The target is a bacterial cupin type-2 domain-containing protein.

Target sequence: MKKAELEQVKEFKNSDSCVALEYPLDDKDINAAVIKLDGRYPERGRAVNTDCKEMGYVIEGSGKLVIEDKTVELKKGDVVLIEAGEKYYLEGNLIMFVPCTPAWTPEQHKLVP

Starting design, a 90-residue minibinder: NKKKEAEEKVEKMVKEKANQYMEQIKELEASGLSEEEKKKMRKEIRAILLLFFRNKGFDLSPYQAEIDGMTDREAYDKIMELFKEYVASQ

Every structure and binding outcome here is a prediction from a modelled interface, not a measurement.

Does binding rise after E27K/A47K/I48E? Prediction: no, it falls sharply, and the variant finds no reliable placement on the target. In the starting design, binder E27 on helix 1 rests against target P113. On helix 2, A47 grazes target F12, K13 and N14, while I48 nestles among target P106, H109 and L111. A charge in that largely nonpolar site is a plausible culprit, but the edits come together, so we keep the starting design without blaming any one.

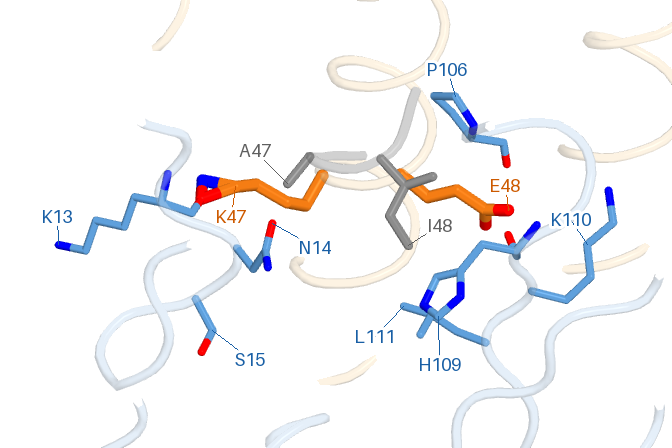
I48E and A47K near target K13, P106, H109 and L111, with old side chains gray, new ones orange and target residues blue. These views use one predicted model apiece and draw its polar contacts as dashes; the discussion ignores those that don't recur across predictions.

True or false: S31V/A47R/I48L binds less tightly than the starting design. Prediction: true, far less tightly, again with no dependable pose. Binder S31, in a loop, had touched target P113. Leucine keeps position 48 hydrophobic, so suspicion turns to position 47, where another long, positive side chain may crowd the target or repel its K13. That remains an inference, and the starting design stays.

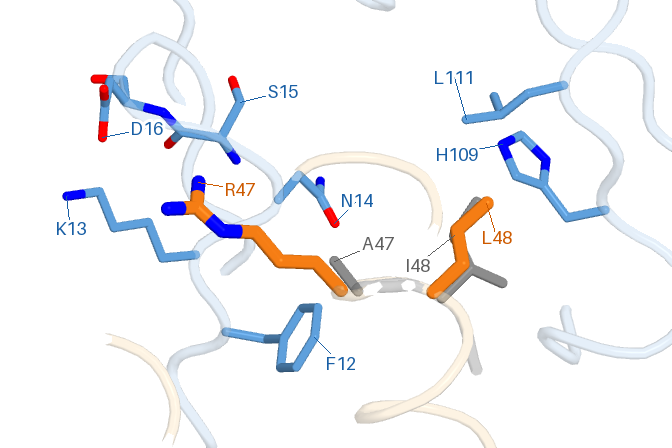
I48L and A47R beside target F12, K13, N14, H109 and L111.

Does K17M/A47F/L51F hold the target more tightly? Prediction: seemingly not; its grip loosens. Binder M17 trades lysine's hydrogen bond to the target P106 backbone for contact with target E107. F47 lies against target K13, N14 and S15, and F51 adds target E22 to leucine's partners, F12, W104 and P106. Yet binder R54 loses its hydrogen bond to the target E11 backbone. Perhaps the bulky rings shift helix 2, and the edits are dropped.

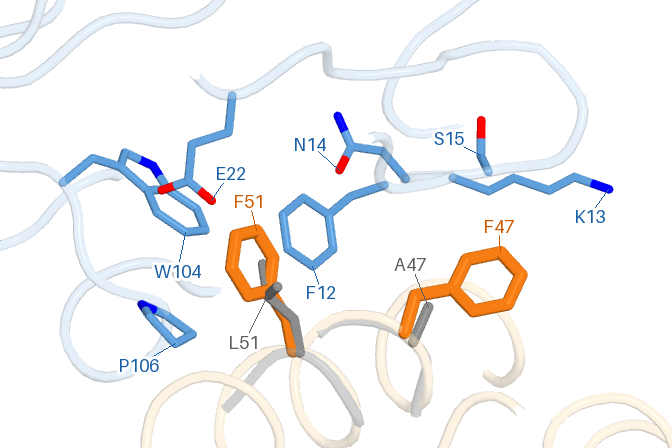
L51F and A47F among target F12, K13, N14, E22, W104 and P106.

Is K17M alone a stronger binder? Prediction: yes, stronger, and it becomes the best design so far. This helix 1 position again gives up its hydrogen bond to target P106 and settles against target E107, while binder K56 loses its salt bridge to that glutamate. Methionine probably covers the nonpolar stem of E107 without the cost of stripping water from a charge. The result also implicates one or both phenylalanines in the previous setback.

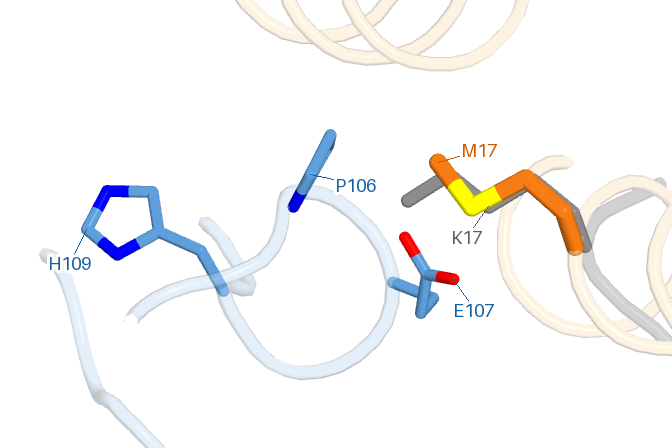
K17M next to target P106, E107 and H109.

Is Q20L/M41E/E44W likely to hurt the interaction? Prediction: yes, badly; no convincing complex forms. Binder Q20 had hydrogen-bonded to the target E107 backbone and leaned on K110. Binder M41 had covered target R44 and L111 through P113, and binder E44 had bonded to the target E43 backbone despite their like charges. The edits remove polar anchors and put a charge on a nonpolar patch. Any of them could be responsible, and none is kept.

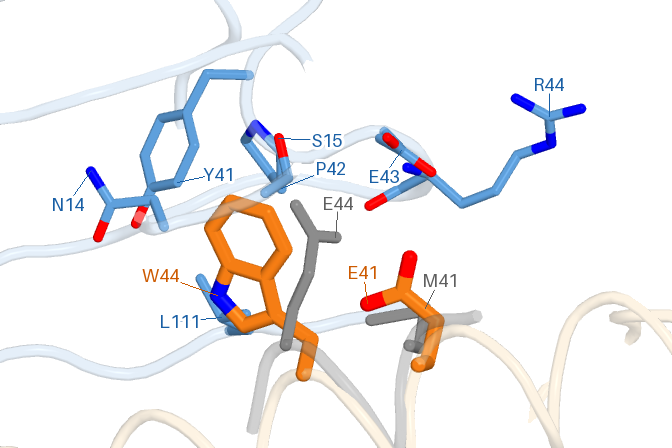
E44W and M41E, laid onto the earlier pose, near target P42, E43, R44 and L111.

Is Q24I a favourable edit for binding? Prediction: no, unfavourable. Binder Q24, on helix 1, lies along target K110 and hydrogen-bonds to the L111 backbone. Isoleucine has no side-chain group for that bond and only brushes L111. Binder L28 now reaches target P113 and the K56 salt bridge returns, apparently without making up the loss, so glutamine stays.

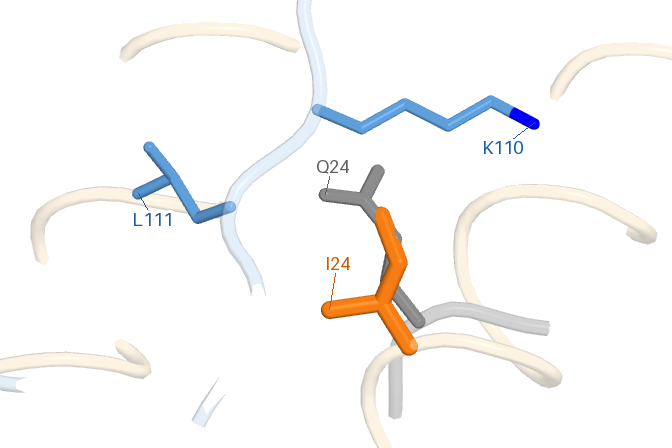
Q24I beside target K110 and L111.

Does binding rise after A47G/L51M/F52L? Prediction: no, it falls steeply, leaving no trustworthy pose. In the best design so far, binder A47 meets target F12, L51 fits against F12, W104 and P106, and F52 covers P106 and E107. Glycine tends to destabilize helices, and leucine offers less surface than phenylalanine. Either could undermine this stretch of helix 2, and we discard the set.

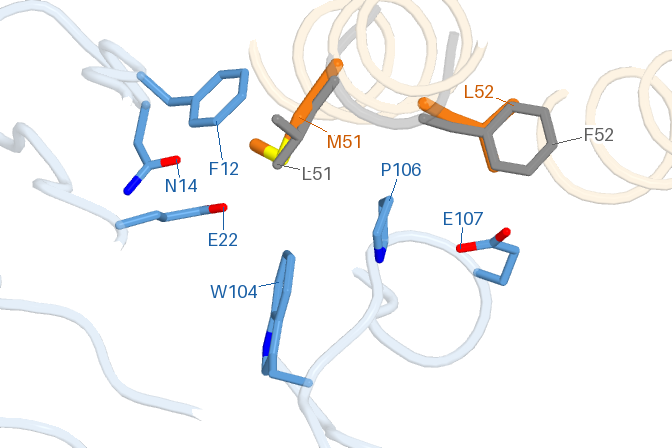
L51M and F52L near target F12, W104, P106 and E107.

True or false: M17L binds less tightly than the best design so far. Prediction: true, it binds less tightly. Where methionine lies against target E107, leucine makes only glancing contact. Hydrophobicity alone therefore seems insufficient, and the reach of an unbranched, flexible chain probably matters too. M17 stays.

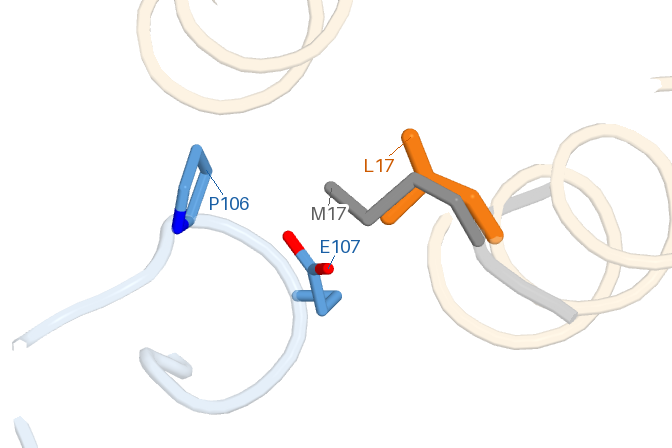
M17L beside target P106 and E107.

Does E27Q/L33Y/F83Y hold the target more tightly? Prediction: seemingly yes, and it is now the best design so far. Binder Q27 sits against target P113, which the glutamate had come to touch only lightly. In the loop, Y33 keeps leucine's contact with P113 and adds target R44, plausibly because a flat ring suits both proline and arginine. Y83, on helix 4, makes no lasting target contact.

The neighbours adjust as well. Binder K40 gains target E43 and K56 regains its salt bridge, while binder Q24, S31 and M41 lose their packing against target K110, P113 and L111, respectively. The credit belongs to the edits as a group.

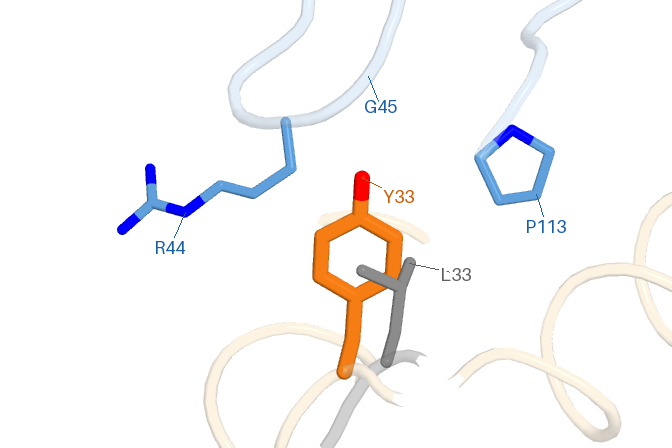
L33Y with target R44, G45 and P113.

Is I48L a stronger binder? Prediction: no, it binds about as well. Binder L48 keeps target P106, H109 and L111 and adds W104, while the K56 salt bridge disappears. The site seems to accept either hydrophobic shape, suggesting that S31V or A47R caused the earlier collapse involving this edit. With no clear gain, I48 stays.

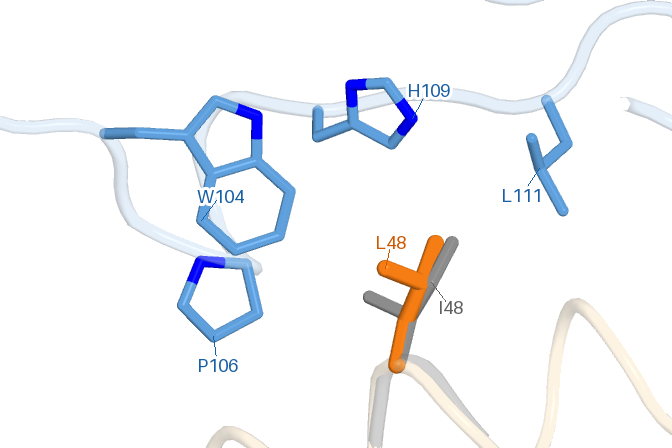
I48L among target W104, P106, H109 and L111.

Is R46L/L51H/Y76L likely to hurt the interaction? Prediction: no, it should help, and this becomes the best design so far. Binder H51 preserves leucine's contacts with target F12, W104 and P106 and adds a hydrogen bond to target E22. Histidine can pack as a ring while serving a polar neighbour, which the earlier phenylalanine could not. That is an attractive explanation, but H51 is not isolated: positions 46 and 76, on helices 2 and 4, lack steady contacts yet could influence the fold. The K56 salt bridge is lost here too, so it appears dispensable.

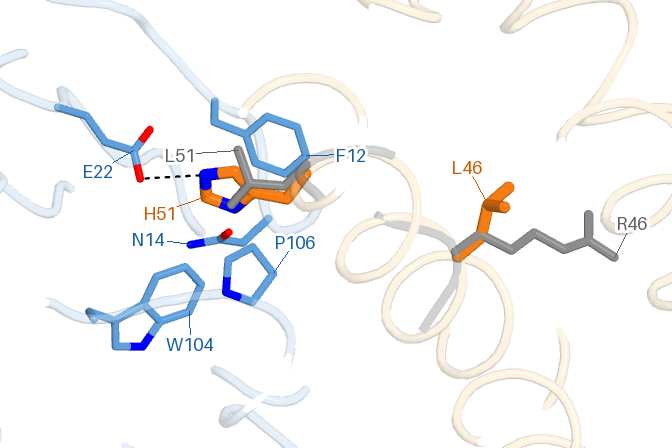
L51H and R46L, with target F12, E22, W104 and P106.

Is M13R/R73Q/Y86F a favourable set of edits? Prediction: no, strongly unfavourable, with no credible bound arrangement. Binder M13, on helix 1, had rested against target E107, while R73 and Y86 on helix 4 had no persistent partners. Arginine might seem a natural match for glutamate, but methionine's nonpolar contact may be worth more. The helix 4 edits could also contribute, and none is retained.

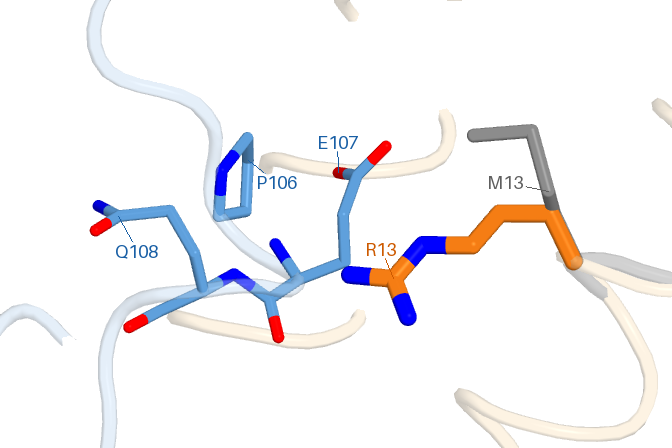
M13R, laid onto the earlier pose, near target P106, E107 and Q108.

Does binding rise after E7L/M13R/Q27A? Prediction: no, it falls a long way. This time there is a pose to inspect: binder R13 has no stable contact with target E107, and the short A27 scarcely reaches target P113. Position 7 stays off the interface. Helix 1 thus loses purchase at separate points, which probably explains the drop, and we set the edits aside.

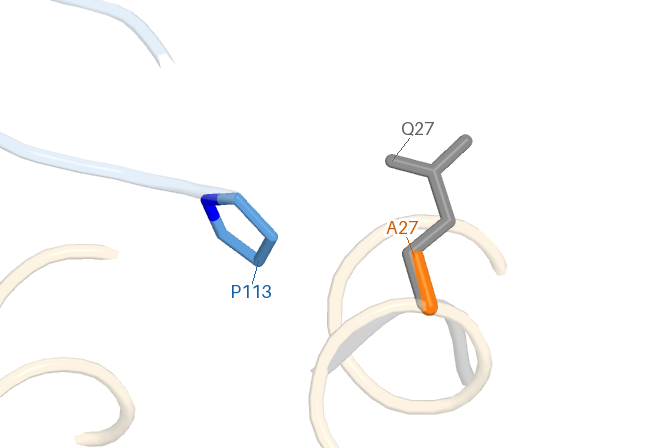
Q27A near target P113, with the old binder laid onto the new pose.

True or false: Q64K binds less tightly than the best design so far. Prediction: false; binding is roughly equal. On binder helix 3, neither glutamine nor lysine engages the target, so the added charge has little to act on. Q64 stays.

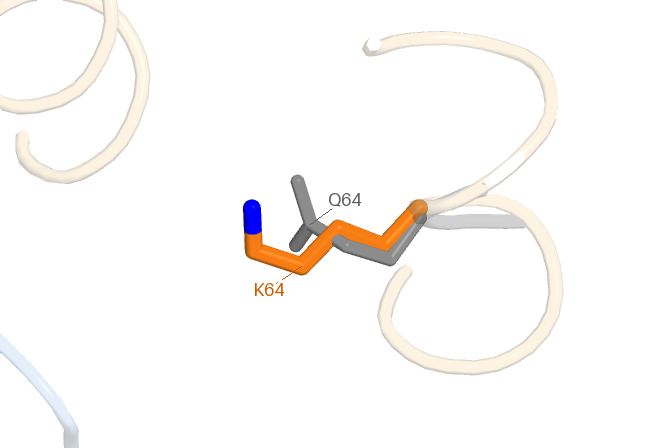
Q64K, with no target residue close enough to be drawn.

Does M13R/Q27A/E29N hold the target more tightly? Prediction: seemingly not; its grip loosens greatly, and its placement is uncertain. The edits again replace the binder side chains touching target E107 and P113, whereas binder E29 had no regular partner. Every design containing M13R fares much worse, although that edit never appears alone. These edits are dropped too.

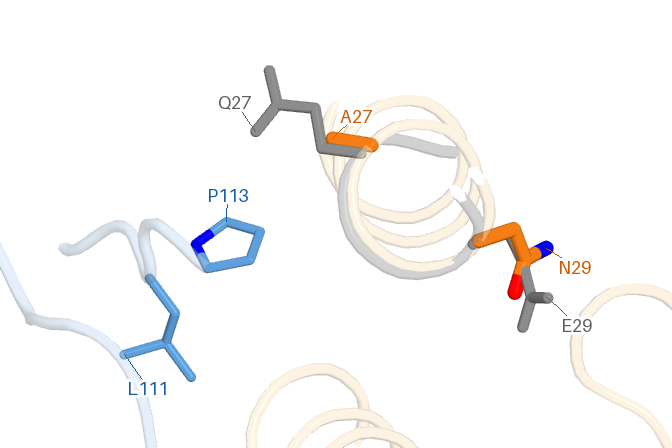
Q27A and E29N, laid onto the earlier pose, near target L111 and P113.

Is M17R/Q20M/K56F a stronger binder? Prediction: no, much weaker, with no well-defined complex. Each replaced binder residue had approached target E107: M17 lay against it, Q20 bonded to its backbone, and K56 just skimmed it. Restoring a charge at 17 and removing the amide at 20 may both be costly, though we cannot separate them from K56F.

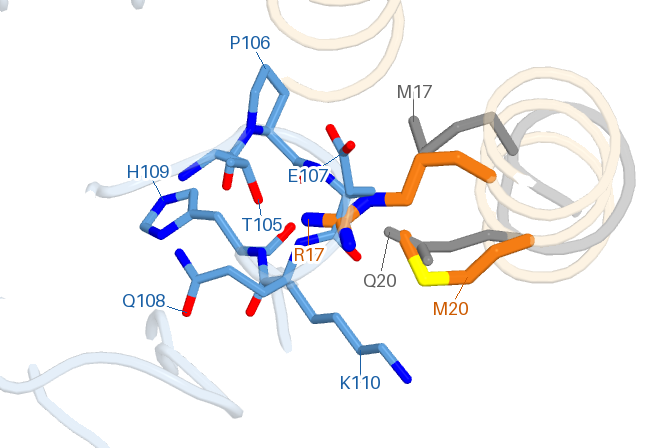
M17R and Q20M, laid onto the earlier pose, near target P106, E107 and K110.

The overall best design carries K17M/E27Q/L33Y/R46L/L51H/Y76L/F83Y. It has a confidently modelled interface and is predicted to bind far better than the start.

Final sequence: NKKKEAEEKVEKMVKEMANQYMEQIKQLEASGYSEEEKKKMRKEILAILLHFFRNKGFDLSPYQAEIDGMTDREALDKIMELYKEYVASQ

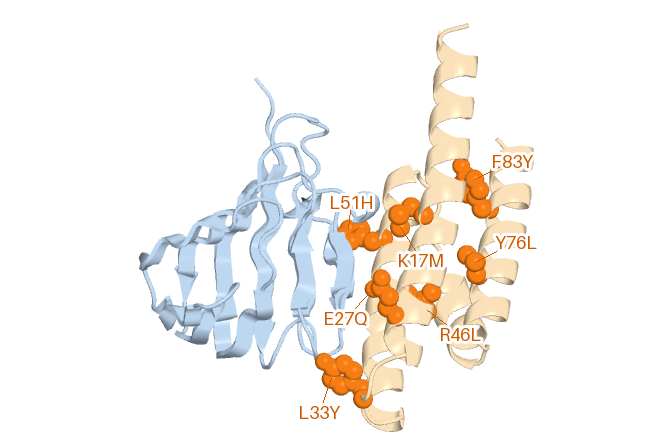
The final complex, with the target pale blue, the binder pale orange and side chains that differ from the start as orange spheres.

So what does this target want? On binder helix 1, the predictions favor methionines at 13 and 17 against target E107, and glutamines at 20 and 24 bonding to the target backbone at E107 and L111. Around target R44 and P113, they favor binder Q27, Y33 and M41, with E37 forming a salt bridge to R44. In the final model, Y33 also hydrogen-bonds to the target G45 backbone.

On helix 2, they favor E44 bonding to the target E43 backbone, a small alanine at 47, isoleucine or leucine at 48, and phenylalanine at 52 over target P106. Histidine at 51 joins the target's F12, W104 and P106 patch to its E22, which also forms a salt bridge with binder R54.

The predictions disfavor leucine at 17 and the loss of the amide at 24. With less certainty, since these edits come in groups, they warn against bulk at 47 and charges at 13, 41 or 48. Even beside the acidic E107, close nonpolar contact and backbone hydrogen bonds appear to matter more than an opposite charge.